The surface that this nanobody covered on the bacterial ribonuclease VapC was built from loops, parts of several helices and a short stretch of strand. Much of it was nonpolar, with backbone groups available for hydrogen bonding among the hydrophobic side chains.

Target sequence: MYAAGAPHPHKAPSVAWLRRVAAGELAAATDAEVLQEVLHRYRSIDRWDDGCRVYDLARRVVPMVLPVTVDTLDGARELMDSDSRLSARDAIHAAAAIANGCHAICTYDRAFDRITGLTRIEP

Starting binder sequence: EVQLVESGGGLVQPGGSLTLSCAASGSTISDYIMAWYRQAPGKKRELVAGMTSSGNTNYMDSVKGRFTISRDNAKNSVYLQMNSLRAEDTAVYYCAAFVRVFLGGGITYWGQGTLVTVSS

Predicted complex (target, then binder):
């Protein structure tokens, strides 16, 4: 997760999603990679108490946290093989969503426009 | 859009069981991620259980092993089997349907709620 100080021209999908959840808007699904991003980022910026709050909120309100398995990673690799501009994180999000019947993703990242089986919806 | 109607709430003794039902109309439940939430007096609404159309489930830790979410596509209904009920399970239970959008951005539909009271 790249909530604060992210270099991306649009905030990462996980940041925008978490802000809407914190504001009381319920989201349908996230995946285990988003939760890993929370753990990694908040430890690396020395804001662990904030990270715990974000993590606990997501676990309390989000109906589905999609698994990231070896099959998910195999699917992500296939996406990356066919699109050299697709990051591993984005590929994992796409693979998890597709494998679990989510055919739309809410993000500003236009990389997802190139993924067959997903429709991008802007936040 | 989908309309959701919960039923099956009531008064039950600790250790007892209840089955909550959520009947959907206007759309099929397969178009949504379905969930049960609850809200106890003075507390915030919290997720109890969620389910995708592919059968993946998610449960809050305090209900794992006691509650089971399930669905019946023929009846366009979702259920919450609640076993080994405890006083802290007392709450209004709500059925919710989420548009299947990964990382948010969708609309959530709510039922009116059904009251479960666990009391001796």
């Amino acid at each position: 997760m790249y909530a604060a100080g992210a270099p991306h021209p649009h905030k990462a999908p996980s940041v925008a999603w978490l802000r809407r959840v914190a504001a009381g808007e319920l989201a349908a699904a996230t995946d285990a990679e988003v939760l890993q991003e929370v753990l990694h980022r908040y430890r690396s910026i020395d804001r662990w108490d904030d990270g715990c709050r974000v993590y606990d909120l997501a676990r309390r309100v989000v109906p589905m946290v999609l698994p990231v398995t070896v099959d998910t990673l195999d699917g992500a690799r296939e996406l990356m093989d066919s699109d050299s501009r697709l990051s591993a994180r984005d590929a994992i999000h796409a693979a998890a969503a597709i494998a679990n019947g989510c055919h739309a993703i809410c993000t500003y990242d236009r990389a997802f426009d190139r993924i067959t089986g997903l429709t991008r919806i802007e936040p | 859009e989908v309309q959701l109607v919960e039923s099956g709430g009531g008064l039950v003794q600790p250790g007892g069981s209840l089955t909550l039902s959520c009947a959907a109309s206007g759309s099929t439940i397969s178009d949504y991620i379905m969930a049960w939430y609850r809200q106890a007096p003075g507390k915030k609404r919290e997720l109890v259980a969620g389910m995708t159309s592919s059968g993946n489930t998610n449960y809050m830790d305090s209900v794992k092993g006691r509650f089971t979410i399930s669905r019946d596509n023929a009846k366009n209904s979702v259920y919450l089997q609640m076993n080994s009920l405890r006083a802290e399970d007392t709450a209004v239970y709500y059925c919710a349907a989420f548009v299947r959008v990964f990382l948010g951005g969708g609309i959530t539909y709510w039922g009116q709620g059904t009251l479960v009271t666990v009391s001796s």

Every structure and binding outcome described here was computed rather than measured. Residues are numbered sequentially along each chain, without an antibody numbering scheme.

In the starting model, binder CDR3 residues V101, F102 and L103 lay against the target strand around I105 and the target loop around A29. CDR1, CDR2 and part of the framework covered target residues R60 to M64. This sequence was the first working design, and a mutant replaced the working design only when predicted to bind better.

## Mutant 1: S54P and F102Y

The predicted outcome of S54P with F102Y was a loss of binding. Binder S54, in CDR2, had only grazed target N100, whereas binder F102 had nestled among target A29, T30, D31, L66, H93, A97, C102 and I105. The mutant could not be placed reliably on the target, and this pairing alone could not separate the effects of the two mutations. Neither was kept.

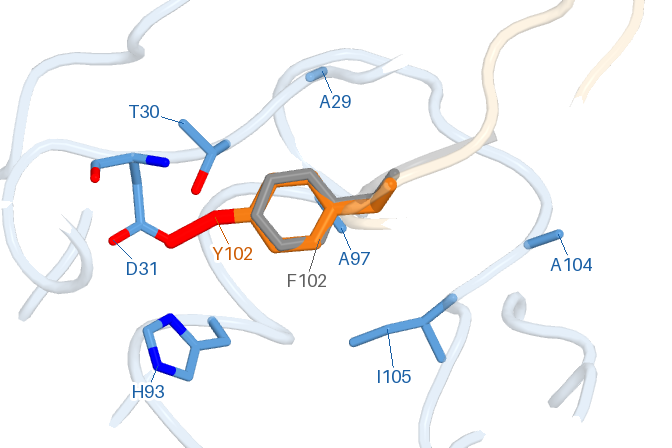
F102Y, with the old side chain in gray, the new one in orange and target residues, including T30, H93 and I105, in blue. Throughout, dashed lines are the polar contacts of just the one model drawn; the text follows the consensus of the predictions, so the two can differ.

## Mutant 2: N58H and L103Y

The computed affinity conferred by N58H with L103Y trailed far behind that of the working design. Binder N58, in CDR2, had hydrogen-bonded to the backbone of target V62 and P63, while binder L103 had rested against target W17, T30 and I105. Either new ring might have been too bulky for its site, but no dependable model emerged to show which mattered. Both mutations were dropped.

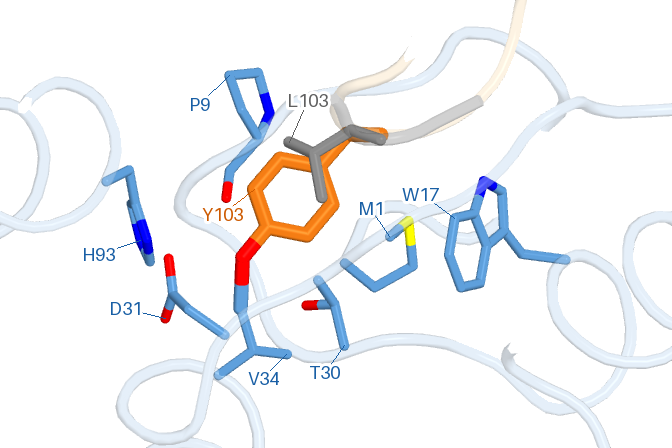
L103Y among target residues including W17, T30 and V34.

## Mutant 3: F98L

The F98L mutant was predicted to lose much of its affinity and was set aside. In CDR3, binder F98 had spread across target L26, A27, A28 and P63, bridging two loops. Leucine kept the hydrophobic character but lacked the broad, flat ring, so it probably could not cover the same patch. Its own contacts remained uncertain.

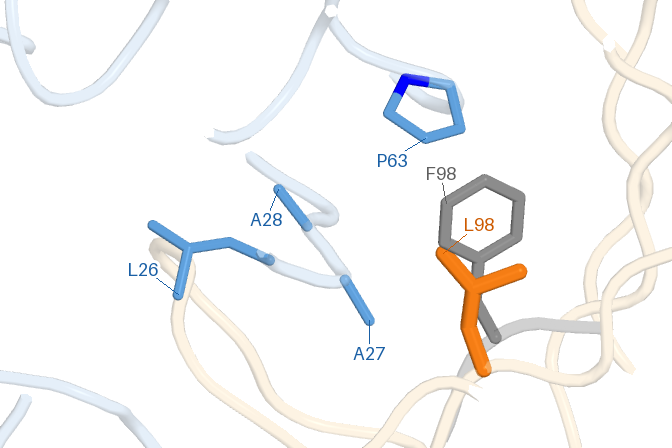
F98L beside target L26, A27, A28 and P63.

## Mutant 4: G50Q

For G50Q, predicted binding was far lower, and glycine stayed. Binder G50, in CDR2, had made only glancing contact with target P63 and M64. Light contact at a glycine need not imply spare room, since the absence of a side chain can be what lets two surfaces approach. Glutamine may have held them apart, although there was no trustworthy complex to confirm this.

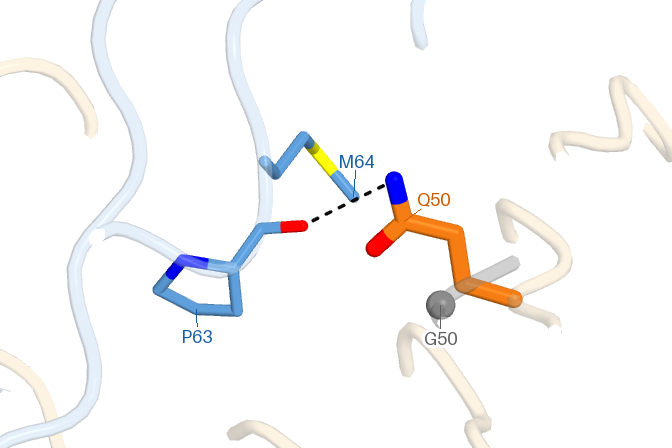
G50Q near target P63 and M64.

## Mutant 5: T52Q and V101I

Together, T52Q and V101I seemed in the predictions to diminish affinity sharply. Binder T52, in CDR2, had leaned on target M64, and binder V101 had fitted against target A104, I105, C106 and I121. Both mutations enlarged a side chain already in contact, which made crowding plausible. The binding geometry was unresolved, however, and neither could be blamed individually. The pair was discarded.

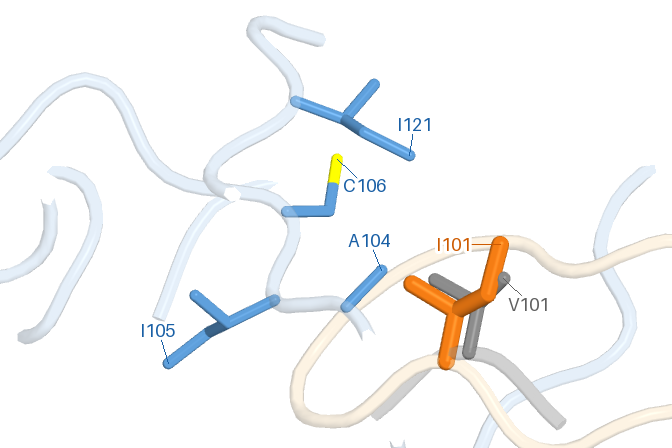
V101I with target A104, I105, C106 and I121.

## Mutant 6: G104P

The modelled result of G104P was a large loss of binding, so it was rejected. Binder G104 directly followed the closely packed stretch of CDR3 and had brushed target W17, R20, A27, A28, A29 and C106. Proline restricts backbone angles and removes an amide hydrogen, and it may have prevented the turn that glycine allowed. No convincing bound arrangement was found.

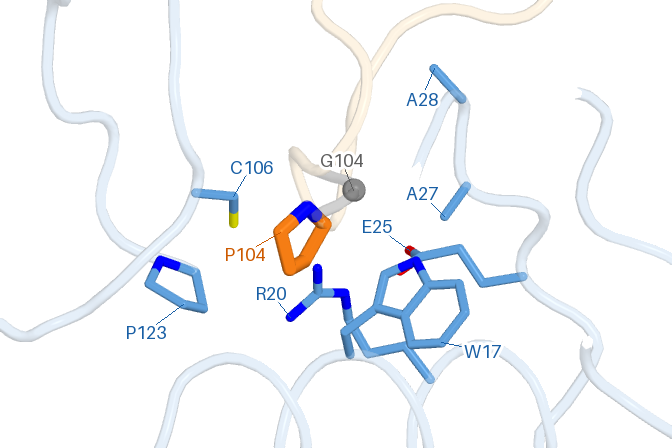
G104P laid onto the earlier design's pose, near target residues including W17, R20 and A28.

## Mutant 7: F102Y

The predicted affinity conferred by F102Y alone fell below that of the working design, and phenylalanine was retained. Besides filling a largely nonpolar pocket, binder F102 had formed backbone-to-backbone hydrogen bonds with target A104 and C106. The mutant's placement was uncertain, but the added hydroxyl may have lacked room or a polar partner. This mutation could therefore have accounted for the loss in mutant 1 without any contribution from S54P.

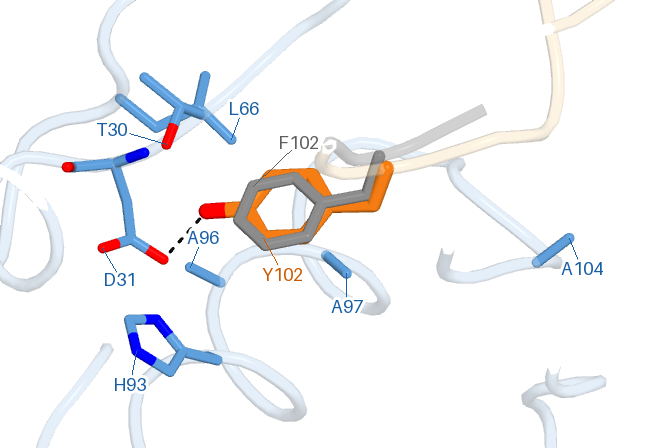
F102Y among target residues including L66, H93, A96 and A97.

## Mutant 8: L103P

The L103P mutant was expected to bind far more weakly and was not adopted. Binder L103 had combined side-chain packing on target W17, T30 and I105 with a main-chain hydrogen bond to target A29. Proline, with less reach and no amide hydrogen to donate, could have compromised both roles. This remained an inference, as the mutant gave no reliable complex.

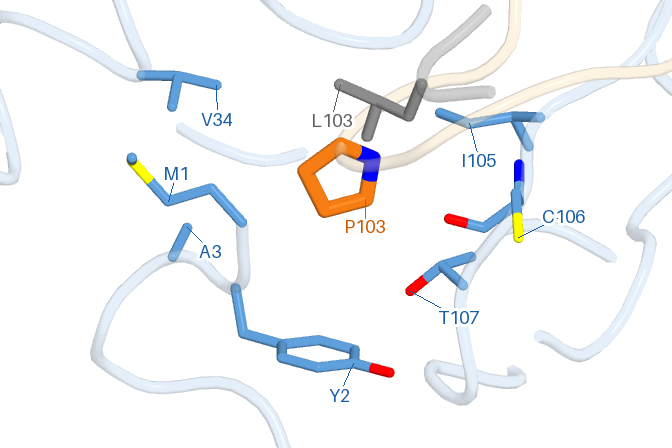
L103P with target residues including V34, I105 and C106.

## Mutant 9: S54G

For S54G, computed binding was much lower, and the working design stood. Binder S54 had scarcely touched target N100, and the mutant had no well-defined position on the target, so contacts did not explain a loss of this size. One possibility was that glycine made CDR2 too flexible.

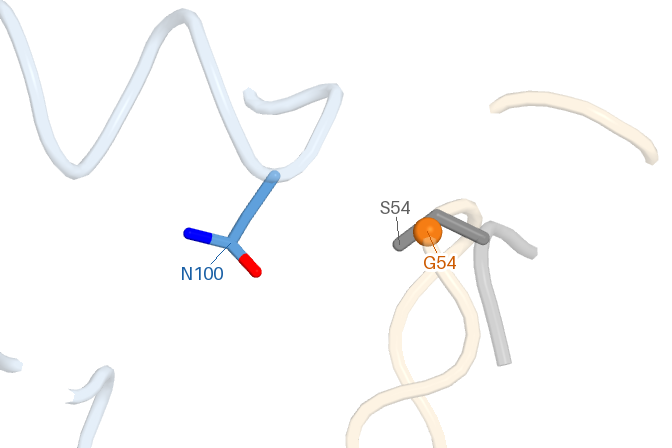
S54G next to target N100.

## Mutant 10: F98Y

F98Y appeared to reduce predicted affinity greatly and was left behind. Tyrosine preserved the ring that had covered target L26, A27, A28 and P63, yet the mutant could not be positioned with confidence. Its hydroxyl may have been hard to accommodate on that nonpolar patch. Taken with F98L, the result suggested that binder position 98 depended on both the shape and the low polarity of phenylalanine.

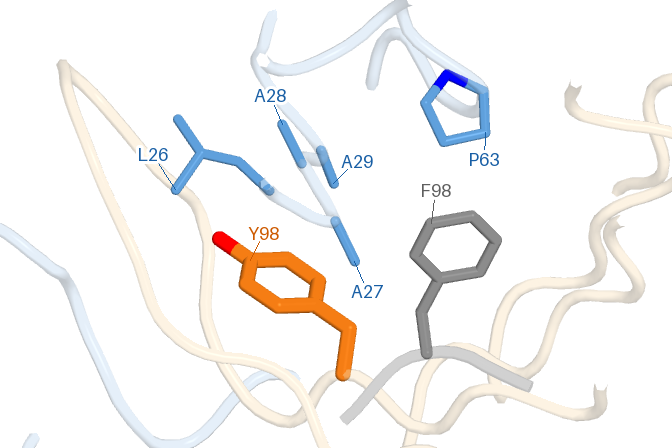
F98Y beside target L26, A27, A28, A29 and P63.

## Mutant 11: F102L

The predicted consequence of F102L was a severe loss of binding, and it was not carried forward. No credible model showed where the leucine lay, but it would probably have underfilled the pocket that binder F102 occupied between target T30, L66, H93 and I105. With tyrosine also disfavored, the site appeared closely matched to an unsubstituted phenyl ring.

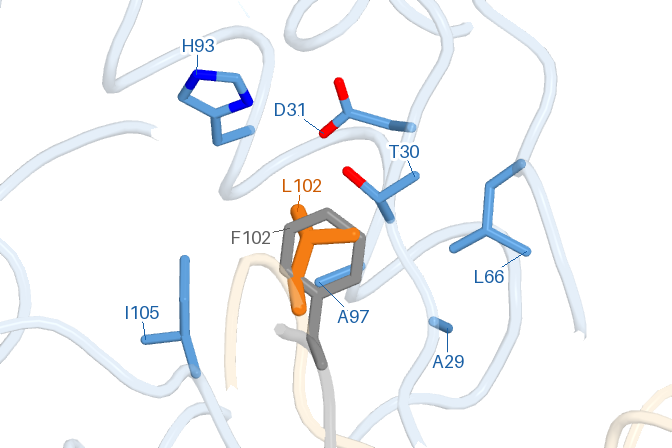
F102L among target residues including T30, L66, H93 and I105.

## Mutant 12: V101L

The modelled affinity conferred by V101L fell far short of the working design's, so valine remained. Binder V101 had sat against target A104, I105, C106 and I121, whereas the leucine's contacts could not be established. Valine is compact and favors an extended backbone. A longer side chain may have pushed CDR3 away from the target strand, a reading also compatible with the mutant containing V101I.

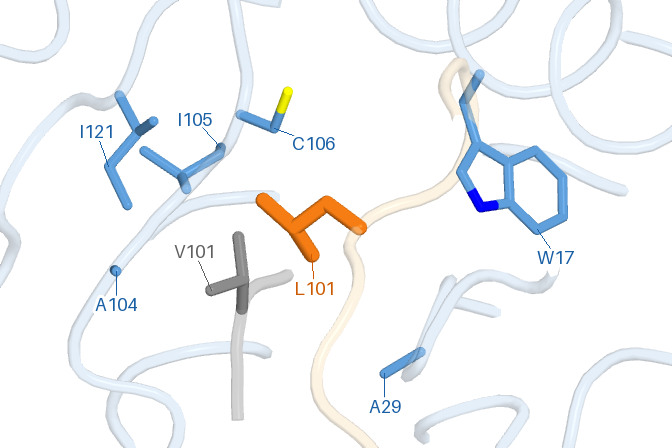
V101L laid onto the earlier design's pose, with target residues including A104, I105 and I121.

## Mutant 13: G50L

The G50L mutant was predicted to lose a great deal of affinity and was discarded. Leucine was chemically suited to target P63 and M64, which binder G50 had lightly touched, but it yielded no dependable complex. Since polar and nonpolar replacements had both fared badly, lack of space was the likelier explanation.

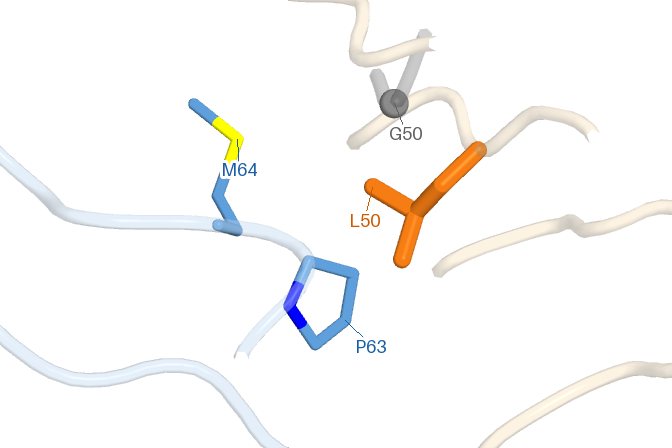
G50L near target P63 and M64.

## Mutant 14: R100G

For R100G, predicted binding was roughly steady. Binder R100, in CDR3, had hydrogen-bonded to the backbone of target G101, while the glycine only skimmed target A29 and A104.

The binder also shifted on the surface. Its I33 traded target P63 for C102, its Y37 gained contact with target A27, and its V99 met target A104. Hydrogen bonds from binder Y37 and L47 to the backbone of target V61 and R60, respectively, disappeared. The new packing may have offset the lost bonds, but without a net gain the arginine was kept.

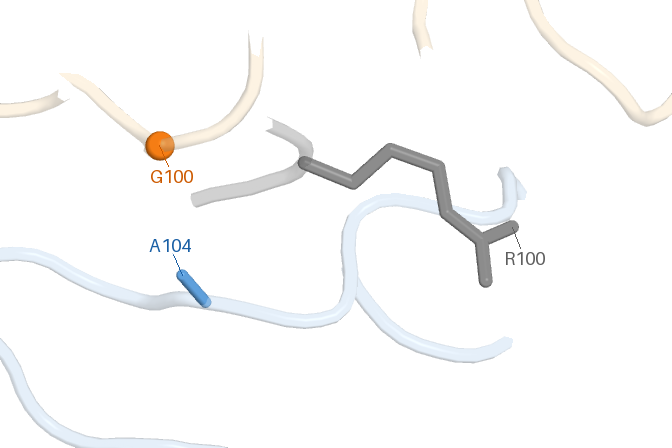
R100G near target A104, with the old binder laid onto the new pose.

## Mutant 15: V99D

V99D seemed to enhance affinity in the predictions. Binder V99, in CDR3, had made only marginal contact with target A28, whereas the aspartate formed a hydrogen bond with target H103. The neighboring binder residue R100 also gained a backbone-to-backbone bond with that histidine.

A carboxylate is a good acceptor for a histidine side chain. The gain plausibly came from giving an underused position a polar partner while extending the pairing of CDR3 with the target strand. V99D entered the working design.

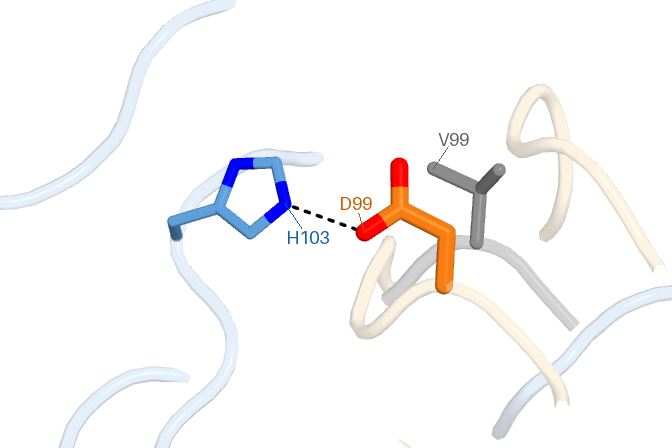
V99D beside target H103.

## Mutant 16: S54Y and T57H

The computed outcome of adding S54Y and T57H was an improvement in binding. Where binder S54 had hardly reached target N100, the tyrosine lay against both N100 and G101 of the target. Binder H57, like the threonine before it, only grazed target M64. Elsewhere, binder N56 gained packing against target M64, and binder L47 lost its contact with target V61.

The broader coverage provided by the aromatic ring was a reasonable explanation, but neither CDR2 mutation was tested alone, so the credit belonged to the pair. Both joined V99D in the working design.

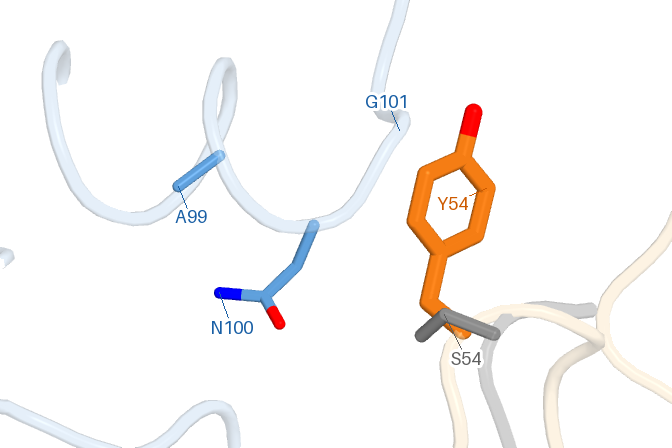
S54Y with target A99, N100 and G101.

## Mutant 17: N56M and F102L

The predicted affinity conferred by N56M with F102L trailed that of the working design. In CDR2, binder M56 kept contact with target M64 and reached target P67, but gave up the asparagine's hydrogen bond to target N100. Binder L102 preserved the backbone bonds to target A104 and C106, yet no longer touched target D31, L66 or C102.

The less completely filled pocket agreed with the earlier result for F102L, although the lost hydrogen bond might also have contributed. Because the working design had changed since then, the milder loss could not be credited to N56M. Neither mutation was kept.

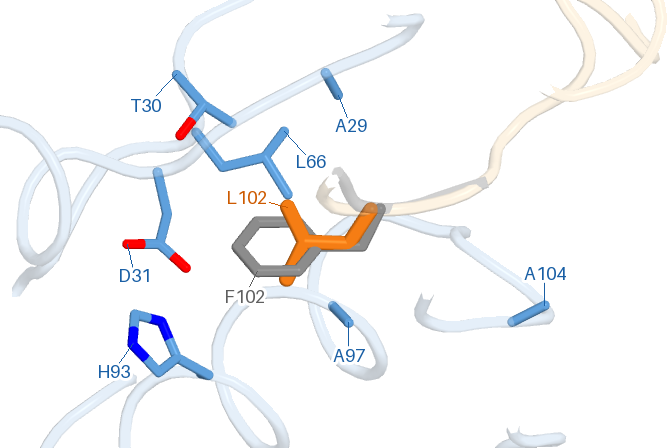
F102L with target residues including D31, L66, H93 and A104.

## What the predictions favored

The best design carried S54Y, T57H and V99D. It was predicted to bind far better than the starting sequence, and its interface was modelled with confidence.

Final binder sequence: EVQLVESGGGLVQPGGSLTLSCAASGSTISDYIMAWYRQAPGKKRELVAGMTSYGNHNYMDSVKGRFTISRDNAKNSVYLQMNSLRAEDTAVYYCAAFDRVFLGGGITYWGQGTLVTVSS

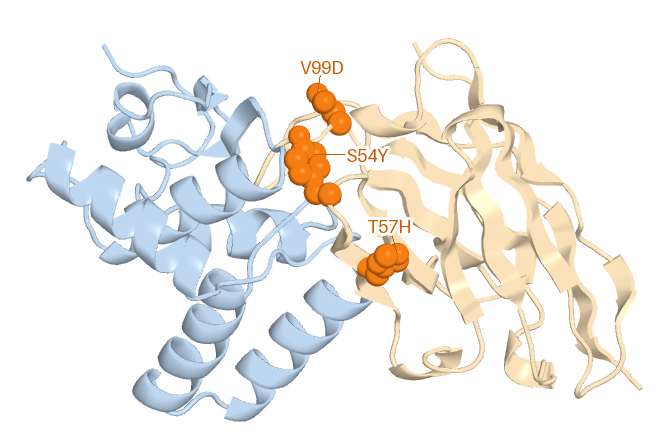
The whole final complex, with the target in pale blue, the binder in pale orange and the side chains that differ from the start as orange spheres.

Against this target, the predictions favored a CDR3 that combined backbone hydrogen bonding with closely fitted hydrophobic side chains. That meant phenylalanine at binder position 98 to bridge two target loops, a compact valine at 101, phenylalanine at 102 to fill the pocket, and leucine at 103 against target W17. An aspartate at binder position 99 supplied an acceptor for target H103, while the side chain of binder R100 appeared dispensable in the one background tested.

In CDR2, the models favored glycine at 50 and the pairing of Y54 with H57. Binder T52, N56 and N58 provided packing and hydrogen bonds around target P63, M64 and N100, although none was mutated alone. Binder I33 in CDR1 and framework residues Y37, E46 and L47 completed the interface and were never varied.

The predictions disfavored bulk at binder position 50, glycine at 54, a longer side chain at 101, proline at 103 or 104, and either leucine or tyrosine in place of F98 or F102. They favored preserving the exact shapes of the closely packed residues and adding contacts from lightly engaged positions facing target N100, G101 and H103.